# Substitutions in a minibinder against a HEPN domain-containing protein

The surface covered on this HEPN domain-containing protein was mostly helical, with leucine- and alanine-rich patches bordered by glutamines and basic side chains, and a loop offering a tyrosine and exposed backbone. A 69-residue minibinder lay across it with three helices and a long loop between the first two.

Target sequence: MAGLSAENRYDAAYKAIMQLSMLALHANGYRTLTSKPGRHQTAIQTLAQTVQWPAEKIWPLDALRKQRNLADYSGDVVPDSAVNACLENAIALRAHVHAWLQVNKPALLP

Starting binder sequence: MSLEEERDRSVEEFNRELRAELGEDYPPVSPSDLEPIPDVAQDSEFREFFEQFLTGRSYFRVLDEQERQ

Here is the predicted structure of the unmutated complex.
């Protein structure tokens, strides 16, 4: 999509991370509350328990969350390196969650 | 045991693992941050997320574009 800005690509990749994290939590029988602050952080940090996401990889996801919040607050542009990191983490997480569902919750797959 | 009691135990486990891996300064999950889902397969929010995940719609499309690179 040649028309997407770095900010739009970052936002899409970050939203993918959030949806995958929420999906993992839902597949384990829980959801976050939209009215509660910190629901994004909760979804990220529970990945180690829900889908056995390696704990050392939670740190980069939390850094992307903090960077998104900082960019929204300051109005600063999102660097290409942050967009690439967000995309790479989202791609890796998608593959991991899909594999986890196939092994651990196949009844939830069509 | 009630759904709330099971949630409280799960949150304690989450926090124990988080502290062991990320350190004690990492913010803990509160039990009130999680709501149990009694029947996941019938939950409309789960089905919505899952459909987007399987179909590659919306923000997942940007990942497909990146993987072609």

All structures here were modeled, and the effects on binding are estimates that no experiment has tested. Each trial made several substitutions in the reference, meaning the best design so far, initially the starting binder.

## Trial 1: L34S and L54I

Predicted engagement of the target by the L34S/L54I variant waned. In the reference, binder L34 rested against target L25 and Y30, and binder L54 against target P110. The variant could not be placed reliably. Serine probably gave up useful hydrophobic contact, although L54I may have contributed.

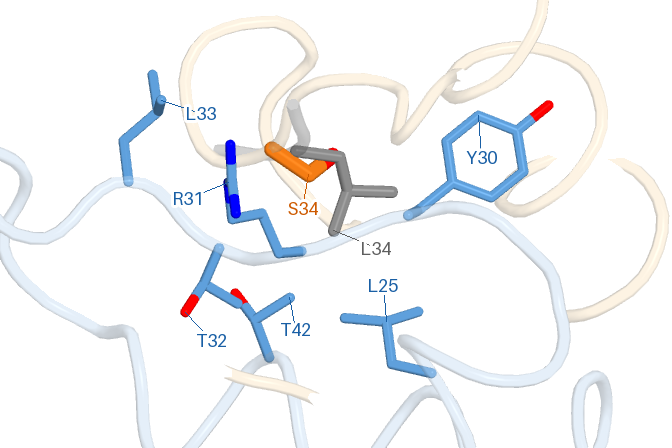
L34S near target L25 and Y30, with the old side chain gray, the new one orange and target residues blue. Each close-up shows one of several predicted models, with close polar atoms joined by dashes; the discussion ignores those that don't recur across predictions.

## Trial 2: E45Y and F60D

With E45Y and F60D, the binder was expected to bind about as tightly, so the reference stood. Binder Y45 lay against target H26 and R31, without glutamate's salt bridge. Binder D60 gave up packing on target A16 and L20 but formed a salt bridge with R94, so losses and gains may have balanced.

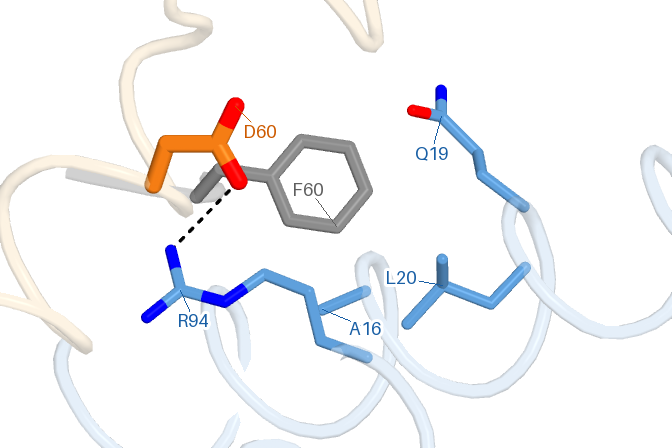
F60D beside target A16, Q19, L20 and R94.

## Trial 3: F49V, F53M and Y59V

The binder was altered by F49V, F53M and Y59V. Its modeled grip stayed much as it was. Binder V49 traded target M22 and H26 for Q19 and L23, while binder M53 kept target L20 and made a backbone hydrogen bond to R94. Binder V59 retained only target A12. These three rings seemed replaceable, but the reference was unchanged.

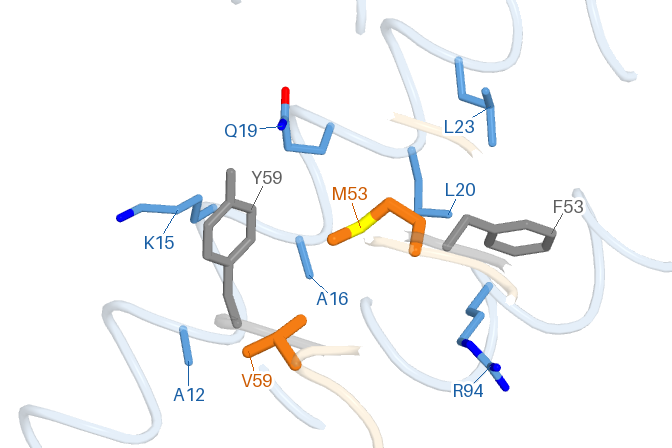
F53M and Y59V among target A12, A16, Q19, L20 and R94.

## Trial 4: L22F and F53H

I'd call L22F with F53H roughly neutral for predicted binding, and neither was kept. Binder F22 held target A55 but lost I58. Binder H53 touched only target Q19, leaving the L20, L23, R94 and H98 patch. The contacts did not explain why this cost so little.

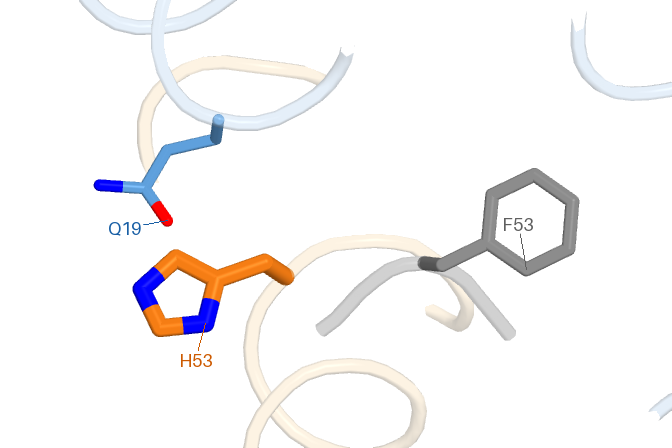
F53H near target Q19, with the old binder superposed on the new pose.

## Trial 5: S10F, P36Y and Y59G

Per the model, binding after S10F, P36Y and Y59G moved upward, and this variant became the reference. Binder F10 exchanged a hydrogen bond to target Y30 for broader packing across Y30, Q49 and T50. Binder Y36 also settled against target Y30, which proline had only grazed. Binder G59 surrendered tyrosine's packing on target A12, K15, A16 and Q19. Better burial of target Y30 is a plausible cause, though no substitution was isolated.

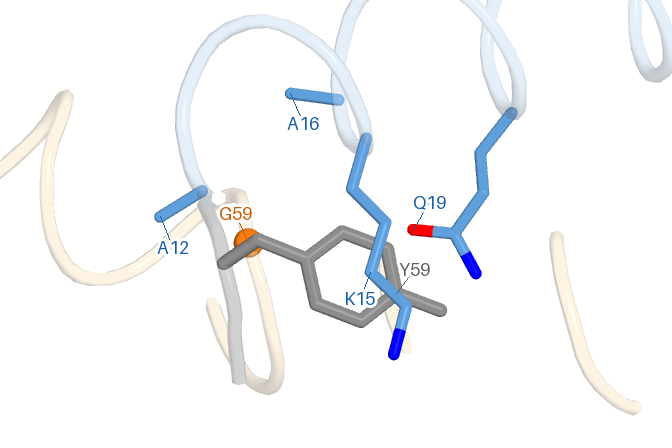
Y59G opposite target A12, K15, A16 and Q19.

## Trial 6: D33I, V62E and E67T

As far as computed binding went, D33I, V62E and E67T together were severely detrimental, leaving no dependable pose. Binder D33 and E67 had formed salt bridges with target K36 and R94, respectively. Binder V62 had nestled among target R9, A12, A13 and L87, a largely nonpolar spot where a carboxylate would probably be costly to bury.

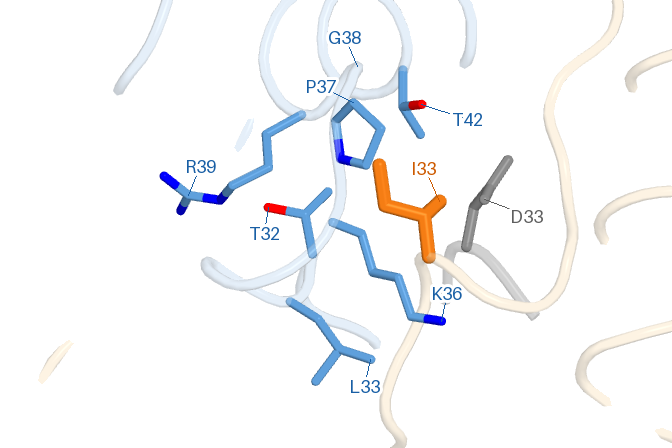
D33I near target L33, K36 and R39.

## Trial 7: S32I and D64V

Modeled engagement by the S32I/D64V variant weakened. Binder I32 could not replace serine's hydrogen bond to target K36, and binder V64 traded a salt bridge with target R94 for contact with I91. The new packing apparently did not repay the loss of polar partners for two basic side chains.

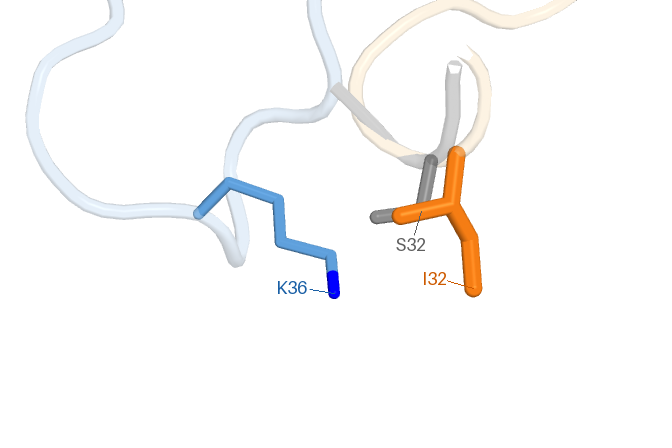
S32I beside target K36.

## Trial 8: V40I and F46L

With V40I and F46L, the binder was expected to bind far less tightly, and its placement became uncertain. Binder V40 had touched target H26, while binder F46 had spanned target L23, H26 and L108. Leucine may have been too small for that space, or isoleucine may have crowded its edge.

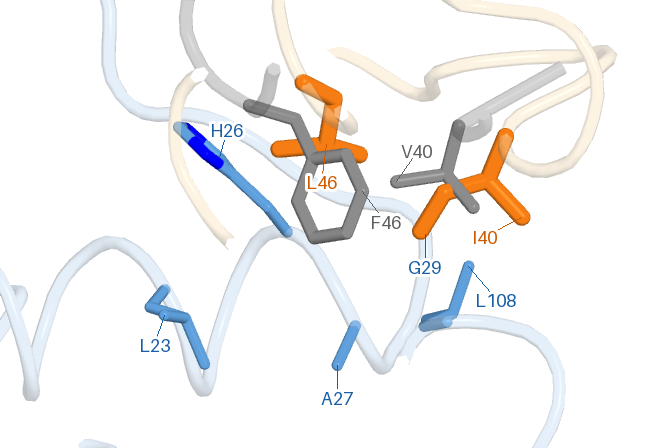
V40I and F46L around target L23, H26, A27 and L108.

## Trial 9: F14L and F49L

The binder was altered by F14L and F49L. Its predicted grip tightened greatly, and both were carried forward. Binder L14 kept the ring's partners, target Q45, T46 and Q49. Binder L49 added target L23 to Q19, M22 and H26. Nearby, binder E45 regained its salt bridge to target R31, binder F46 reached target A27, and binder S58 hydrogen-bonded to target Q19. The smaller side chains may have let the helices seat better, though their shares could not be separated.

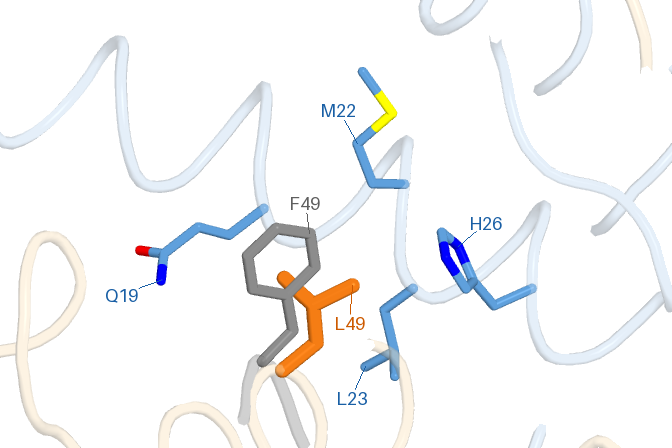
F49L against target Q19, M22, L23 and H26.

## Trial 10: E13D and L34E

I'd call E13D with L34E a heavy loser for predicted binding, and no trustworthy pose emerged. Binder E13 had hydrogen-bonded to target Q49, which the shorter aspartate might not reach. L34E put a charge where leucine had met target L25 and Y30. Together with trial 1, this suggested that binder position 34 needed a hydrophobic side chain.

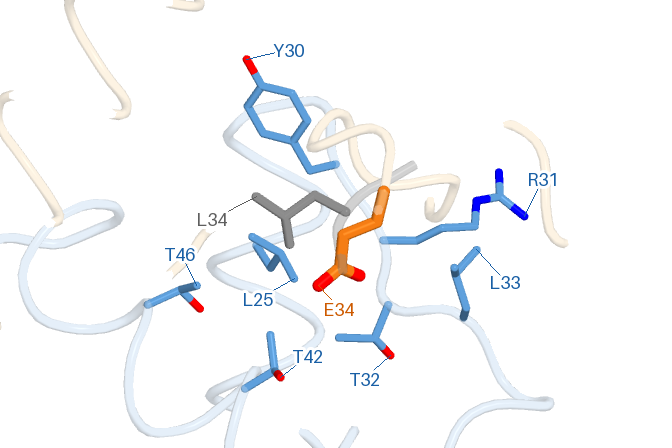
L34E near target L25 and Y30, with the variant superposed on the earlier pose.

## Trial 11: F46R and S58Y

Per the model, binding after F46R and S58Y fell far below the reference. Binder R46 kept target H26 and L108 but lost L23 and A27, nonpolar partners ill suited to a charge. Binder Y58 forfeited serine's hydrogen bonds to target K15 and Q19, and the bond from the binder's G59 backbone to target Q19 also disappeared. Either substitution could have been responsible.

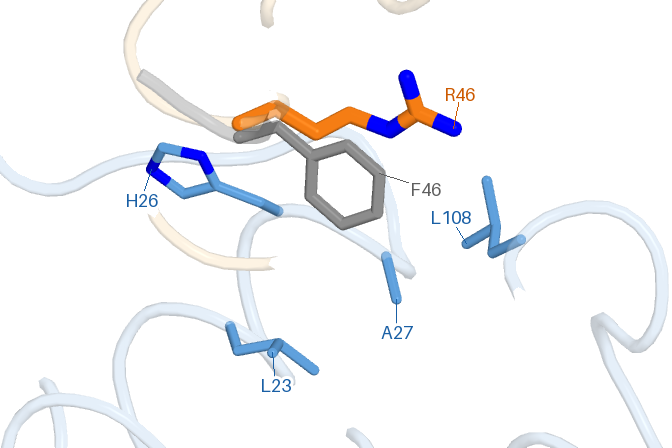
F46R among target L23, H26, A27 and L108.

## Trial 12: E35Y and E67V

For computed binding, E35Y with E67V was about neutral, and the reference stood. Binder Y35 preserved the backbone pairing with target R31, which needs no particular side chain, and added contact with target T32. Binder V67 stayed on target I91 without the salt bridge to R94, suggesting that this bridge was dispensable.

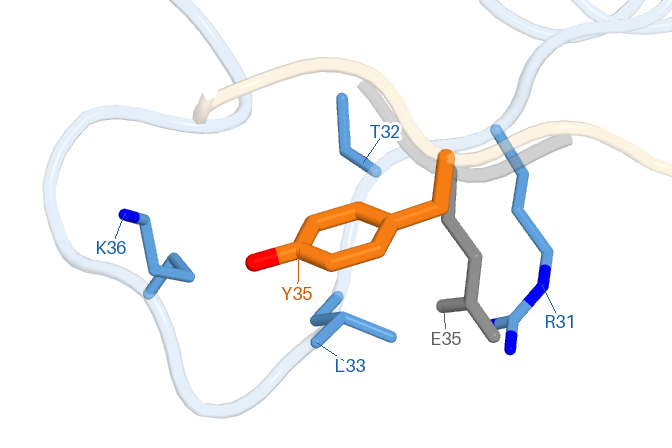
E35Y alongside target R31, T32, L33 and K36.

## Trial 13: E35F and F60W

Predicted engagement by the E35F/F60W variant declined. Binder F35 made the same contacts as the tolerated tyrosine, which pointed suspicion at F60W. Tryptophan kept target A16, L20 and R94 but lost Q19, and the hydrogen bonds from binder S58 and G59 vanished. The larger ring may have displaced that neighboring turn.

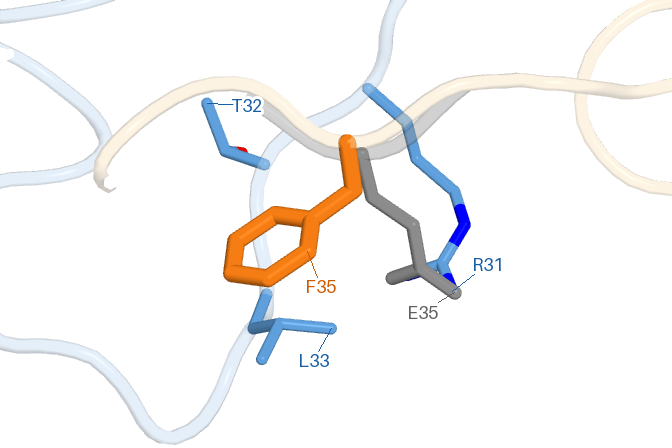
E35F alongside target R31, T32 and L33.

## Trial 14: P28Y, Q52Y and L63Y

With P28Y, Q52Y and L63Y, the binder was expected to bind much less tightly. Binder Y28 found no consistent partner, and binder Y52 replaced a hydrogen bond to target Q19 with packing. Binder L63 had sat among target A13, A16, A90, I91 and R94, whereas its replacement met target M22 and R39. That relocation suggested the third helix had been unseated.

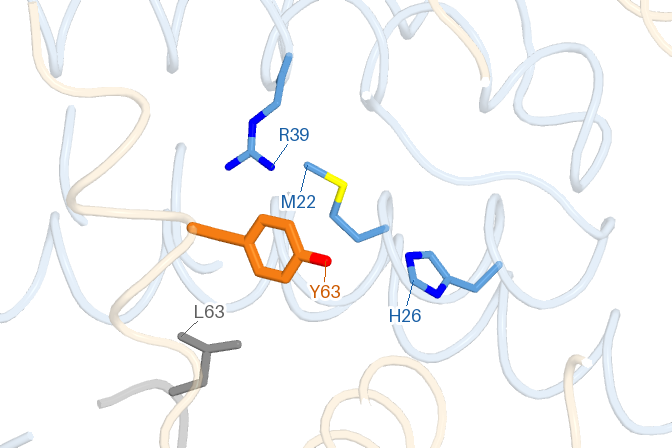
L63Y near target M22, H26 and R39, with the old binder superposed on the new pose.

## Trial 15: E35Q and L63F

The binder was altered by E35Q and L63F. Its modeled grip was essentially unchanged, and neither was retained. Binder Q35 reproduced glutamate's contacts. Binder F63 kept most of leucine's, though binder F60 lost target A16 and R94. An aromatic ring could apparently fit here, so size alone seemed unlikely to explain trial 14.

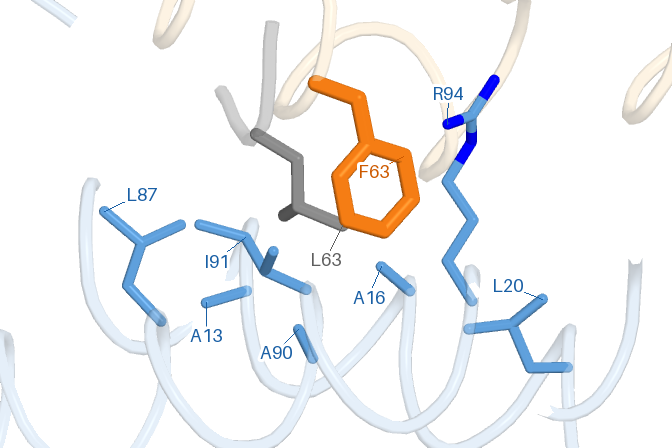
L63F among target A16, A90, I91 and R94.

## Trial 16: F50L and Q66Y

I'd call F50L with Q66Y a winner for predicted binding, and the pair entered the reference. Binder Y66 kept glutamine's packing on target L87 and I91 while adding packing and a hydrogen bond to E88. Binder L50 retained target L23 but released L108 and L109, as binder V40 picked up target L108. Tyrosine's extra reach offered a plausible explanation, but it was not tested alone.

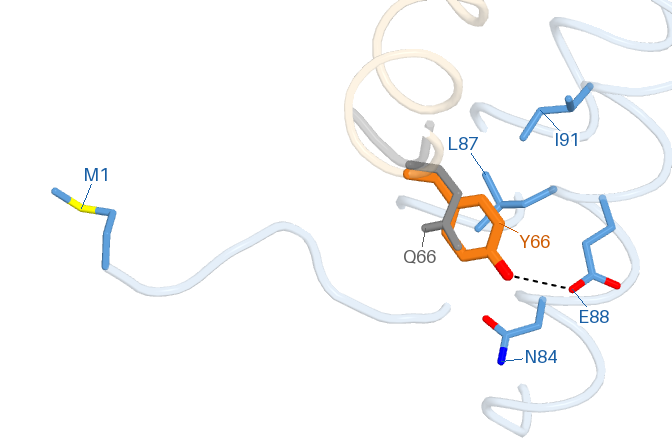
Q66Y beside target L87, E88 and I91.

## What the target wants from a binder

The best design came from trial 16 and was predicted to bind far better than the start. It carried S10F, F14L, P36Y, F49L, F50L, Y59G and Q66Y.

Final binder sequence: MSLEEERDRFVEELNRELRAELGEDYPPVSPSDLEYIPDVAQDSEFRELLEQFLTGRSGFRVLDEYERQ

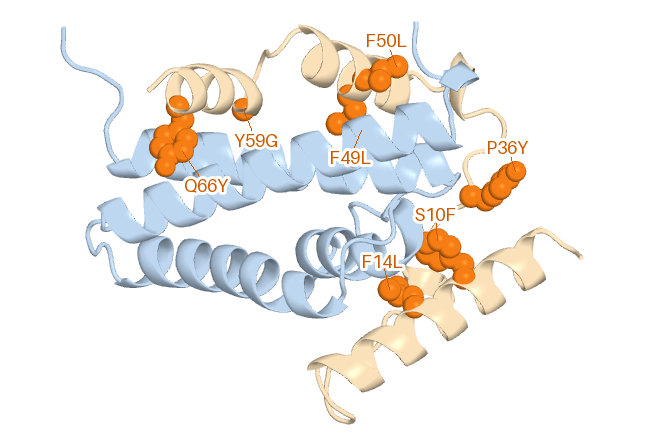
The final complex, with the target pale blue, the binder pale orange and side chains differing from the start as orange spheres.

Because substitutions came in groups, preferences at single positions remain inferences. Around target Y30, the predictions favored hydrophobic cover from binder F10, L34, Y36 and I37, with binder positions 35 and 37 pairing backbone to backbone with the target loop. Along the helices, they favored leucines at binder positions 14, 49 and 50, phenylalanine at 46, nonpolar residues at 62 and 63, and a tyrosine at 66 reaching target E88. They also favored keeping polar partners: binder S32 and D33 for target K36, binder S58 for target K15 and Q19, and binder D64 for target R94.

Binder positions 35, 53 and 59 tolerated varied side chains. The predictions argued against polar residues at binder position 34, charge at 62, replacing F46, and added bulk at 58 or 60 that could disturb the hydrogen bonds to target Q19.